Side-chain replacements in a nanobody against a DUF3841 protein

Target, a DUF3841 domain-containing protein from Peptacetobacter sp. (possibly one domain of it): MDNKNNKIVVYTLQTEKVVDKINKEGICFSKEEYVNKKYGESSKIFTTVYSWFAKELNKYVKKPEKAEYPYWVFKDLYNIENSNLDKILKLEIPLDEVVLFDVRDWNRIMCLKYLGESKEDEEVFKNKINQYGVLENKVVLTDFYPDLKKEIMMSWKNLFRNLDILKNGKDVTINGIQGAVWNIKKEWIID

Starting nanobody: QVQLQESGGGLVQAGGSLRLSCAASGSISPNDLMGWYRQAPGKEREFVAAIVGSDVTLYADSVKGRFTISRDNAKNTVYLQMNSLKPEDTAVYYCAVFPALSNGKPYWGQGTQVTVSS

A model of the two together, with the target as the first chain:
């Protein structure tokens, strides 16, 4: 990872409509409305996680007034599913405009699971939730177990445990680095 | 492009079971939502079930407890196990994939007919 001069190179996959808006207006923002329209009755899975993440992201990168949800970026093309419907943008972004995290941790959060400090912590929580006879995703998607829900969602803050290491470009054992930005600016596009 | 190929539909008596399969070609992420929708004659297409990853599932109330969605991420295939079928389940069933990483349009299969006789 080459983070020279407080900038980082990342990739994002965006629709033609998003690209056209960036080219015409110089900037584009992501809205909750788009997630709801895309997923319909299934949107709760995504809006639950995205709303939590947006609140946390604001602690690291101040949320612009027009932004509601972030755009996702990736350090390497290997982690991006190539689609004929979308365009791959190569971006050079100031480091203070982006948050980086381990894609394996993100995938665990997207599956609505407890994200422990260690595998041992995750096993202890798994035993705890098994005693209640419920699944983590049902706890998160309902209000029937509010204390467990809070415990799971509080654990997601561990997503940010590698932030300083990832921004310094240090080698990690895995190659899956994902990130979030509030917007995509035309001046960030380098390819 | 993602292409979706559905199979497993047919005619079955009430109380019976069917298993639908939908194989996707092309690039599918584990975080992409895969789902089943259905459309009966003269009605709007309605949600049946969805899955993200291996085990985050949602079901329409009308099928809860009778239908089970599952996913094999290595094969890019989603399944719908339909038990205790009722005549009201008669419809064309559509597989769909909703890309997670962009605002891209969902991909839809051609549909497979499920007919439940009384």

The target site combined a helical stretch from Lys38 to Phe46, a second patch from Trp106 to Lys113, a loop from Asn79 to Asp86, and strand residues including Leu13, Trp72, Phe74 and Gln178. Nanobody numbering is sequential along the chain. All structures and effects here came from a structural model and remain unverified predictions. Each mutant was made from, and compared with, the best design so far, called the template. Replacements always refer to the nanobody.

1. p.Pro99Trp replaced a CDR3 proline whose backbone hydrogen-bonded to target Lys38. The mutant was predicted to bind more weakly, and the template was kept. No reliable pose emerged. Proline restricts the backbone, so its loss may have loosened the loop shape that presented this bond.

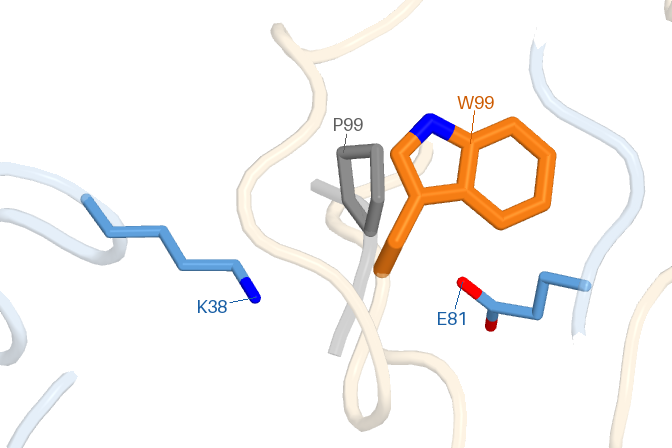
p.Pro99Trp near target Lys38 and Glu81, with the old side chain gray, the new one orange and target residues blue. Each close-up shows one of several predicted models, with close polar atoms joined by dashes; the text counts only contacts that most of the models share.

2. p.Val56Asn changed a CDR2 residue that packed against target Ile45, Cys111, Leu112 and Asn137. Predicted affinity decreased sharply, and the mutant could not be placed with confidence. A polar amide probably suited this largely hydrophobic patch poorly, since it would shed water with few hydrogen bonds in return.

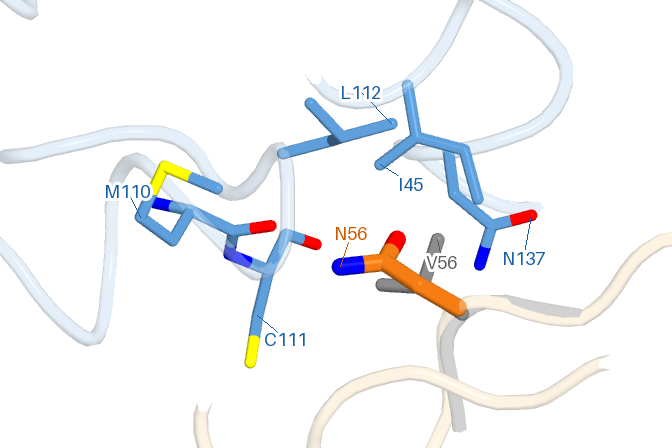
p.Val56Asn, laid onto the template's pose, with target Ile45, Met110, Cys111, Leu112 and Asn137.

3. p.Leu58Tyr + p.Phe98Leu altered CDR2 Leu58, which rested on target Ser42 and Ile45, and CDR3 Phe98, which lay against target Lys38 and Tyr39. Much weaker binding was predicted, with an uncertain pose. Either the new ring at 58 or the lost ring at 98 could have spoiled the fit to the helical stretch.

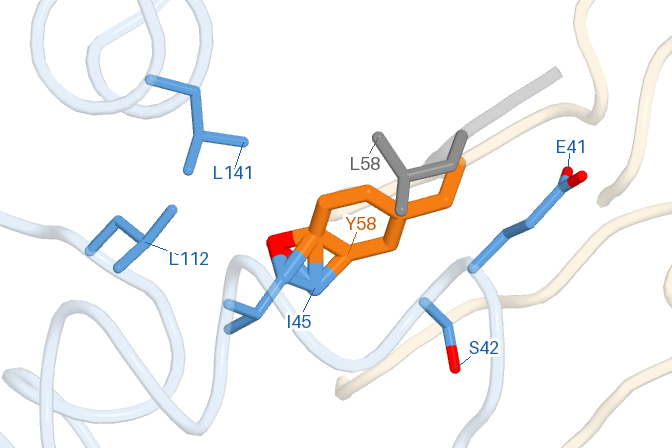
p.Leu58Tyr with target Glu41, Ser42, Ile45, Leu112 and Leu141.

4. p.Ser29Ala + p.Lys105Arg changed a CDR1 serine with no persistent target contact and a CDR3 lysine that only grazed target Leu85. The mutant was predicted to bind far more weakly and had no dependable pose. The sparse original contacts did not explain the loss, and neither replacement could be singled out.

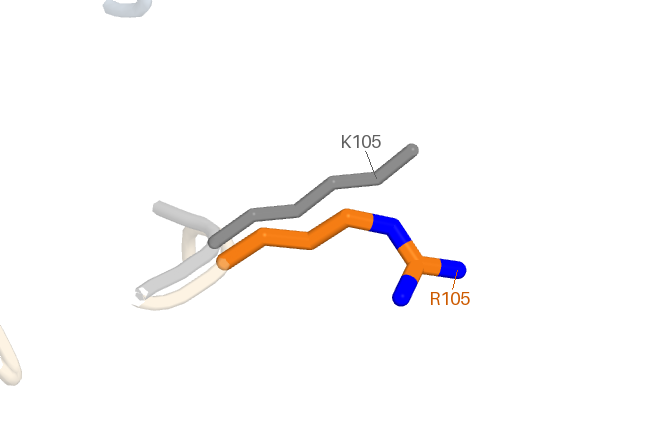
p.Lys105Arg, laid onto the template's pose, with no target residue close enough to draw.

5. p.Pro99Leu returned to the CDR3 proline whose backbone bonded to target Lys38. Predicted affinity fell steeply, and the binding mode was unresolved. Since both leucine and the larger tryptophan fared badly, loss of proline's backbone constraint was a likelier common cause than bulk alone.

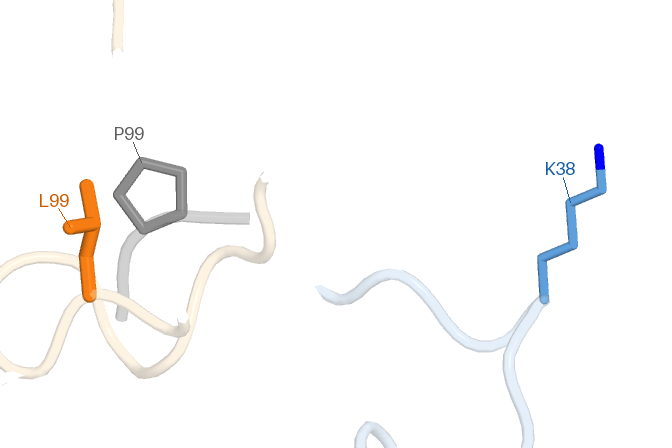
p.Pro99Leu beside target Lys38.

6. p.Asn103Leu replaced a CDR3 amide that lightly touched target Thr15. The mutant was predicted to bind more weakly. Leucine brushed target Leu13, Thr15, Tyr34 and Lys38 without packing firmly on any, so it probably gave up hydrogen-bonding capacity for little hydrophobic burial.

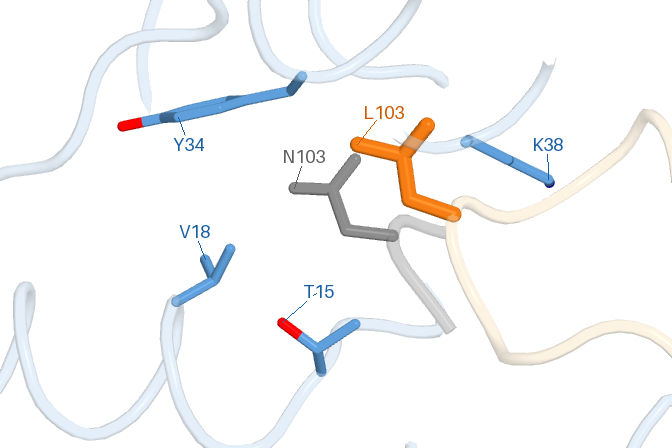
p.Asn103Leu with target Thr15, Val18, Tyr34 and Lys38.

7. p.Ser29Ala + p.Gly53Ala changed CDR1 Ser29, which had no steady contact, and CDR2 Gly53, which skimmed target Cys111. A large decrease in predicted affinity followed, with no trustworthy pose. The added methyl at 53 may have strained the turn, but p.Ser29Ala, shared with mutant 4, could equally have been responsible.

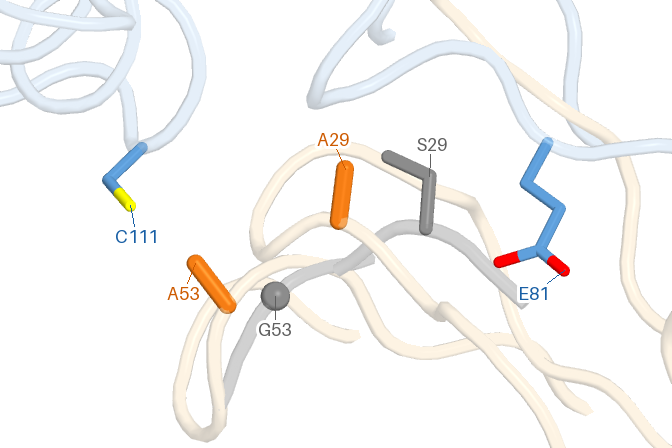
p.Gly53Ala and p.Ser29Ala with target Glu81 and Cys111.

8. p.Lys105Glu reversed the charge of the CDR3 residue at the fringe of target Leu85. Predicted binding was much weaker, and the pose was uncertain. Repulsion from Glu81 and Asp86 in that target loop was conceivable, but the contacts did not establish it. Nor would it explain mutant 4, which kept the positive charge while also changing Ser29.

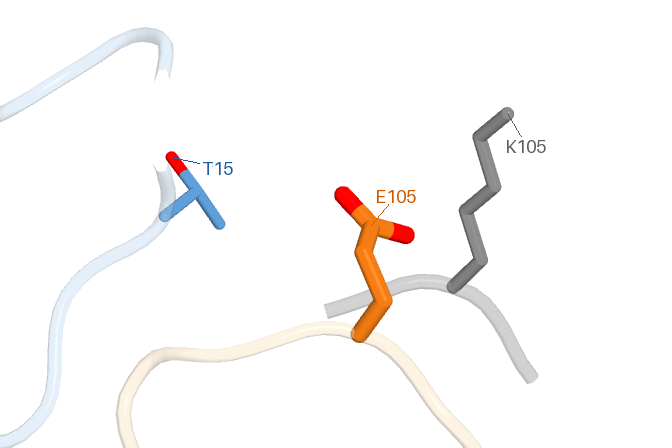
p.Lys105Glu near target Thr15.

9. p.Leu58Gly removed the CDR2 side chain that packed on target Ser42 and Ile45. Predicted affinity dropped greatly, and no convincing pose was found. This single replacement isolated the value of Leu58, which probably supplied a nonpolar cover of the right shape for Ile45.

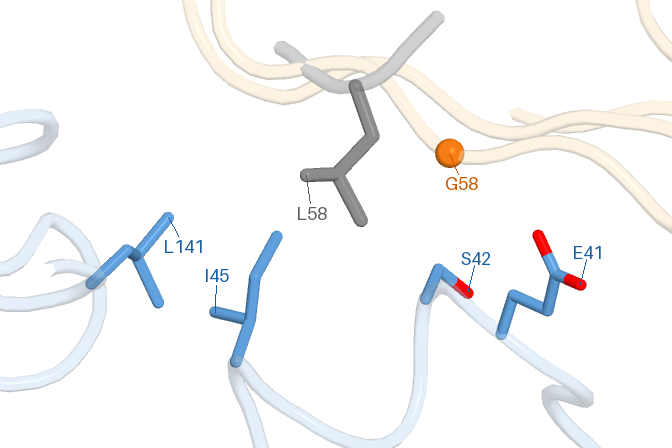
p.Leu58Gly with target Glu41, Ser42, Ile45 and Leu141.

10. p.Ser29Gly + p.Leu58Asn changed the noncontacting CDR1 serine and the CDR2 leucine over target Ser42 and Ile45. The pair was predicted to bind far more weakly, without a settled pose. The result fitted a preference for leucine at 58 over glycine, tyrosine or asparagine, although added flexibility at 29 may have contributed.

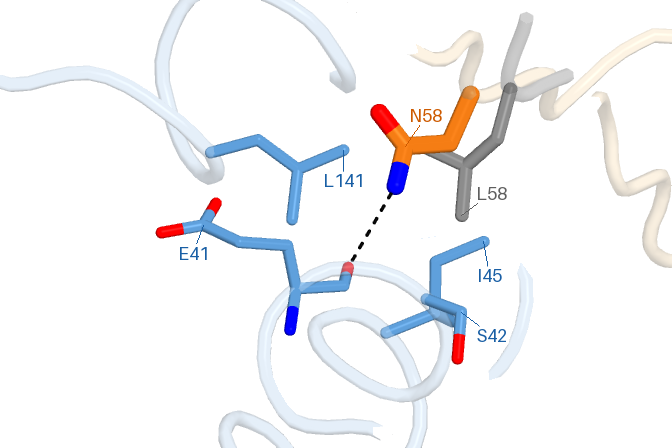
p.Leu58Asn with target Glu41, Ser42, Ile45 and Leu141.

11. p.Tyr107His replaced a CDR3 ring that made only glancing contact with target Ser83. The mutant was predicted to bind more tightly and became the template. His107 packed against target Asn84, suggesting that the smaller ring settled more readily against this polar loop.

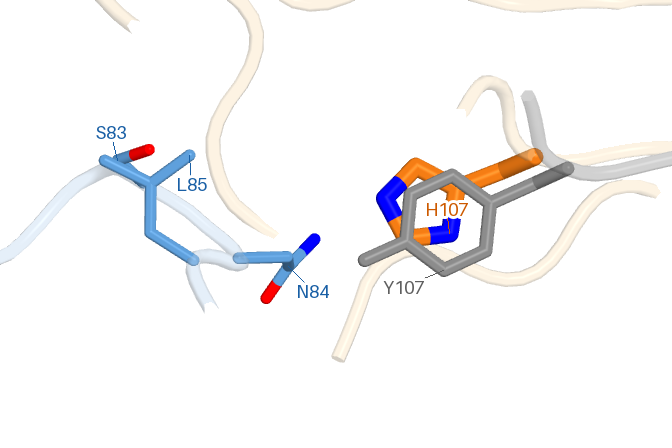
p.Tyr107His with target Ser83, Asn84 and Leu85.

12. p.Leu33Phe + p.Ser102Val changed CDR1 Leu33, which packed on target Tyr39 and Phe46, and CDR3 Ser102, which packed on target Leu13 and bonded through its backbone to target Lys38. Predicted affinity decreased greatly, and the pose was unreliable. Phenylalanine may have crowded the two target rings, or branched valine may have disturbed CDR3; the pair could not distinguish these.

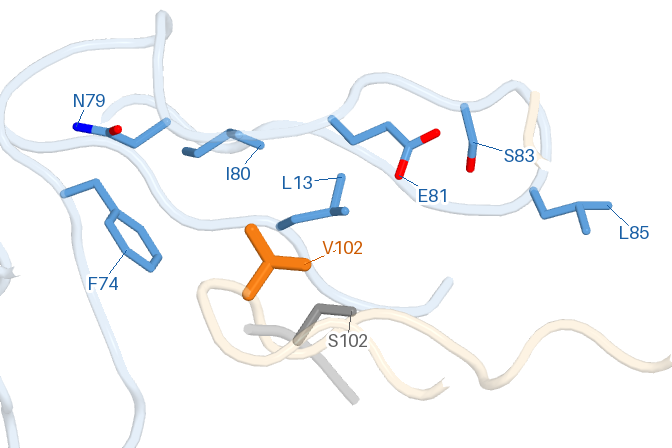
p.Ser102Val with target Leu13, Phe74, Asn79, Ile80, Glu81, Ser83 and Leu85.

13. p.Ser27Leu enlarged a CDR1 residue that just reached target Asn82. The mutant was predicted to bind much more weakly and was set aside. Leu27 only grazed target Ile80, while nanobody Ala100 gained packing on target Phe46 and a backbone hydrogen bond to target Tyr50. These distant changes suggested a shifted binding mode that left the leucine poorly buried.

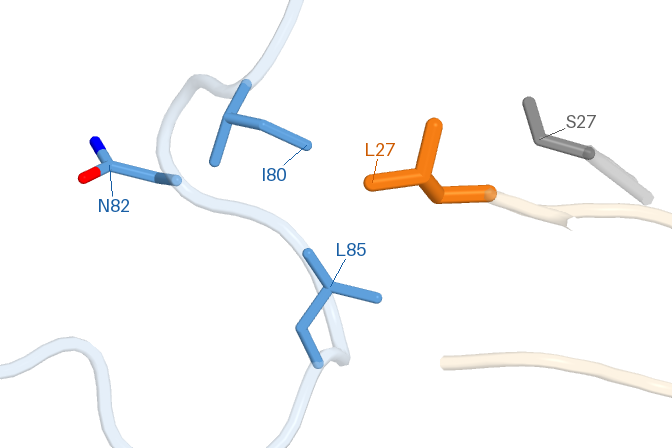
p.Ser27Leu with target Ile80, Asn82 and Leu85.

14. p.Ser27Leu + p.Leu101Tyr changed the same serine beside target Asn82 along with a CDR3 leucine that packed on target Phe74. Predicted affinity increased, and both replacements entered the template. Tyr101 packed against target Trp72, Phe74, Ile80 and Gln178 and hydrogen-bonded to Trp106. Leu27 now lay on target Asn79, Ile80 and Glu81, and nanobody Asn103 packed on target Thr15. Tyrosine's ring and hydroxyl plausibly anchored CDR3 in an aromatic pocket, allowing Leu27 to seat. Leucine at 27 had been harmful alone, but Tyr101 was never tested without it, so the gain belonged to the pair.

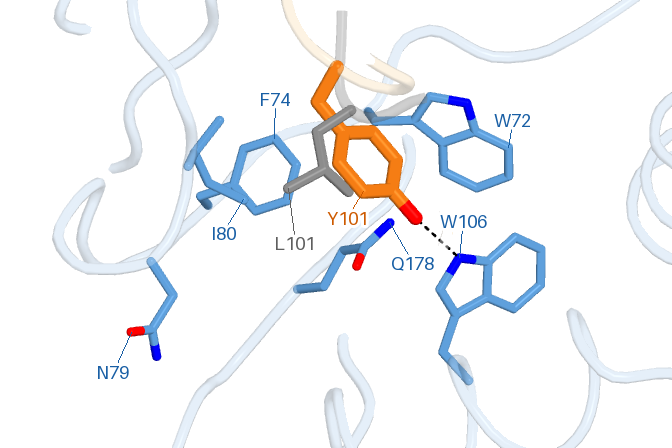
p.Leu101Tyr with target Trp72, Phe74, Asn79, Ile80, Trp106 and Gln178.

15. p.Leu33Val + p.Asp55Ser changed CDR1 Leu33, against target Tyr39 and Phe46, and CDR2 Asp55, which formed a salt bridge with target Lys113 and a backbone hydrogen bond to target Asn137. Far weaker binding was predicted, and the placement was doubtful. Serine could not keep the salt bridge, and valine may have fitted the aromatic pair less well than leucine; either could have caused the loss.

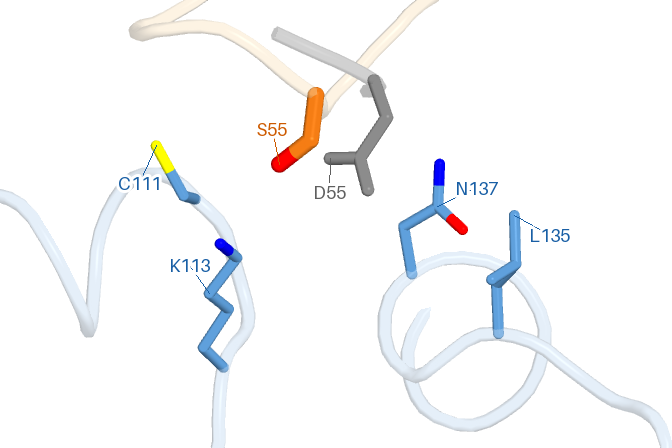
p.Asp55Ser with target Cys111, Lys113, Leu135 and Asn137.

16. p.Asn31Val replaced a CDR1 residue that hydrogen-bonded to target Asn107 and packed on Met110. The mutant was predicted to bind more tightly and became the template. Val31 packed on both target residues, and nanobody Pro99 gained contact with target Glu81. Nonpolar contact beside the methionine was apparently worth more than the hydrogen bond, for which water may have competed.

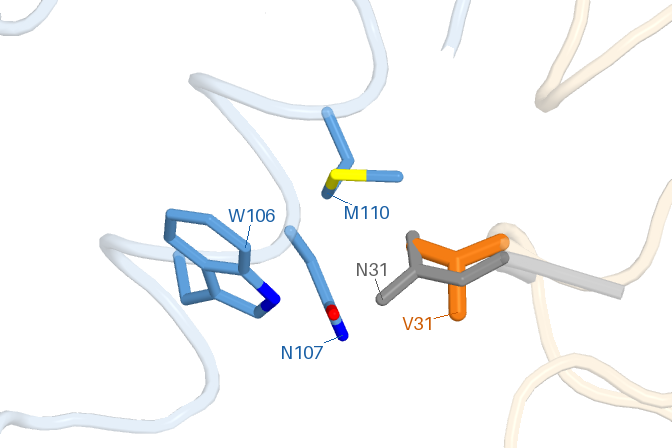
p.Asn31Val with target Trp106, Asn107 and Met110.

17. p.Tyr107His, carried since mutant 11, was followed by p.His107Trp, replacing a CDR3 histidine that by then hydrogen-bonded to target Glu81. Predicted affinity was essentially unchanged, and histidine was retained. Trp107 packed on target Glu81 and Ser83, Gly104 gained a backbone hydrogen bond to target Asp86, and Lys105 packed on target Leu85. Meanwhile, Pro99 lost its packing on target Glu81, Tyr101 its packing on target Ile80, and Asn103 its bond to the backbone of target Leu13. The gains and losses seemed to cancel.

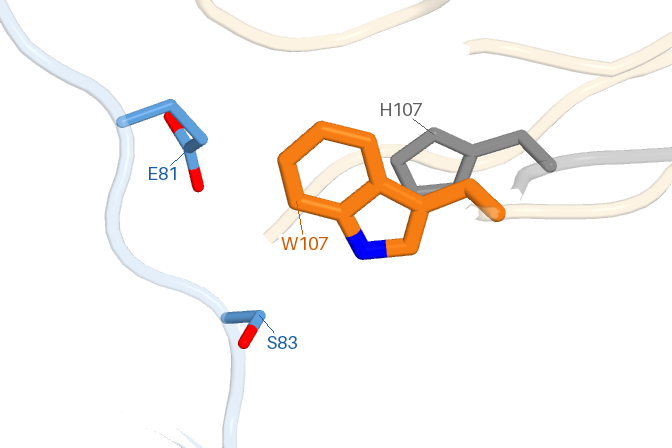
p.His107Trp with target Glu81 and Ser83.

The best design was mutant 16, carrying p.Ser27Leu + p.Asn31Val + p.Leu101Tyr + p.Tyr107His. It was predicted to bind far more tightly than the starting nanobody, and its interface was modelled with confidence.

Final nanobody: QVQLQESGGGLVQAGGSLRLSCAASGLISPVDLMGWYRQAPGKEREFVAAIVGSDVTLYADSVKGRFTISRDNAKNTVYLQMNSLKPEDTAVYYCAVFPAYSNGKPHWGQGTQVTVSS

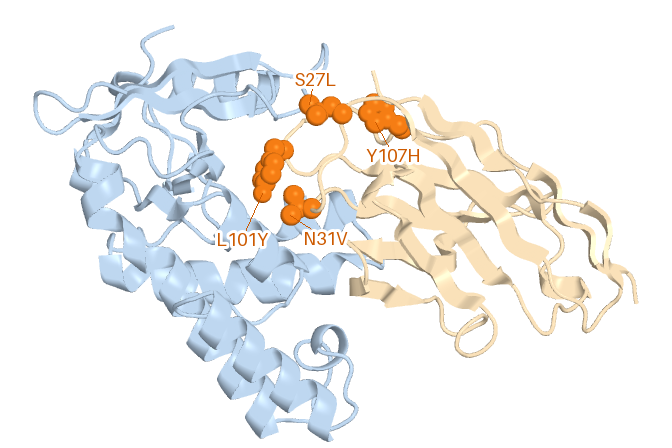
The final complex, with the target pale blue, the nanobody pale orange and side chains that differ from the start as orange spheres.

The predictions favored a binder that covered the target's hydrophobic patches with closely fitted side chains. Val56 and Leu58, supported by Val52, covered target Ile45 and its surroundings, while Leu33 and Phe98 met target Tyr39. A compact nonpolar residue at 31 suited target Met110. Tyrosine at 101 supplied a ring for target Trp72 and Phe74 and hydrogen bonds to Trp106 and Gln178, and leucine at 27 was favored only in its company.

Around these patches, the models favored polar partners: Asp55 for target Lys113, Ser102 and Asn103 for target Asp86, and histidine at 107 for target Glu81, where tryptophan did about as well. Proline at 99 appeared to hold the CDR3 backbone against target Lys38.

Single replacements argued against losing Pro99, putting an amide at 56, removing the side chain at 58, putting leucine at 103 or making 105 acidic. Changes at 29, 33, 53, 55, 98 and 102 were predicted to weaken binding only as parts of pairs, so the case for preserving each was less certain.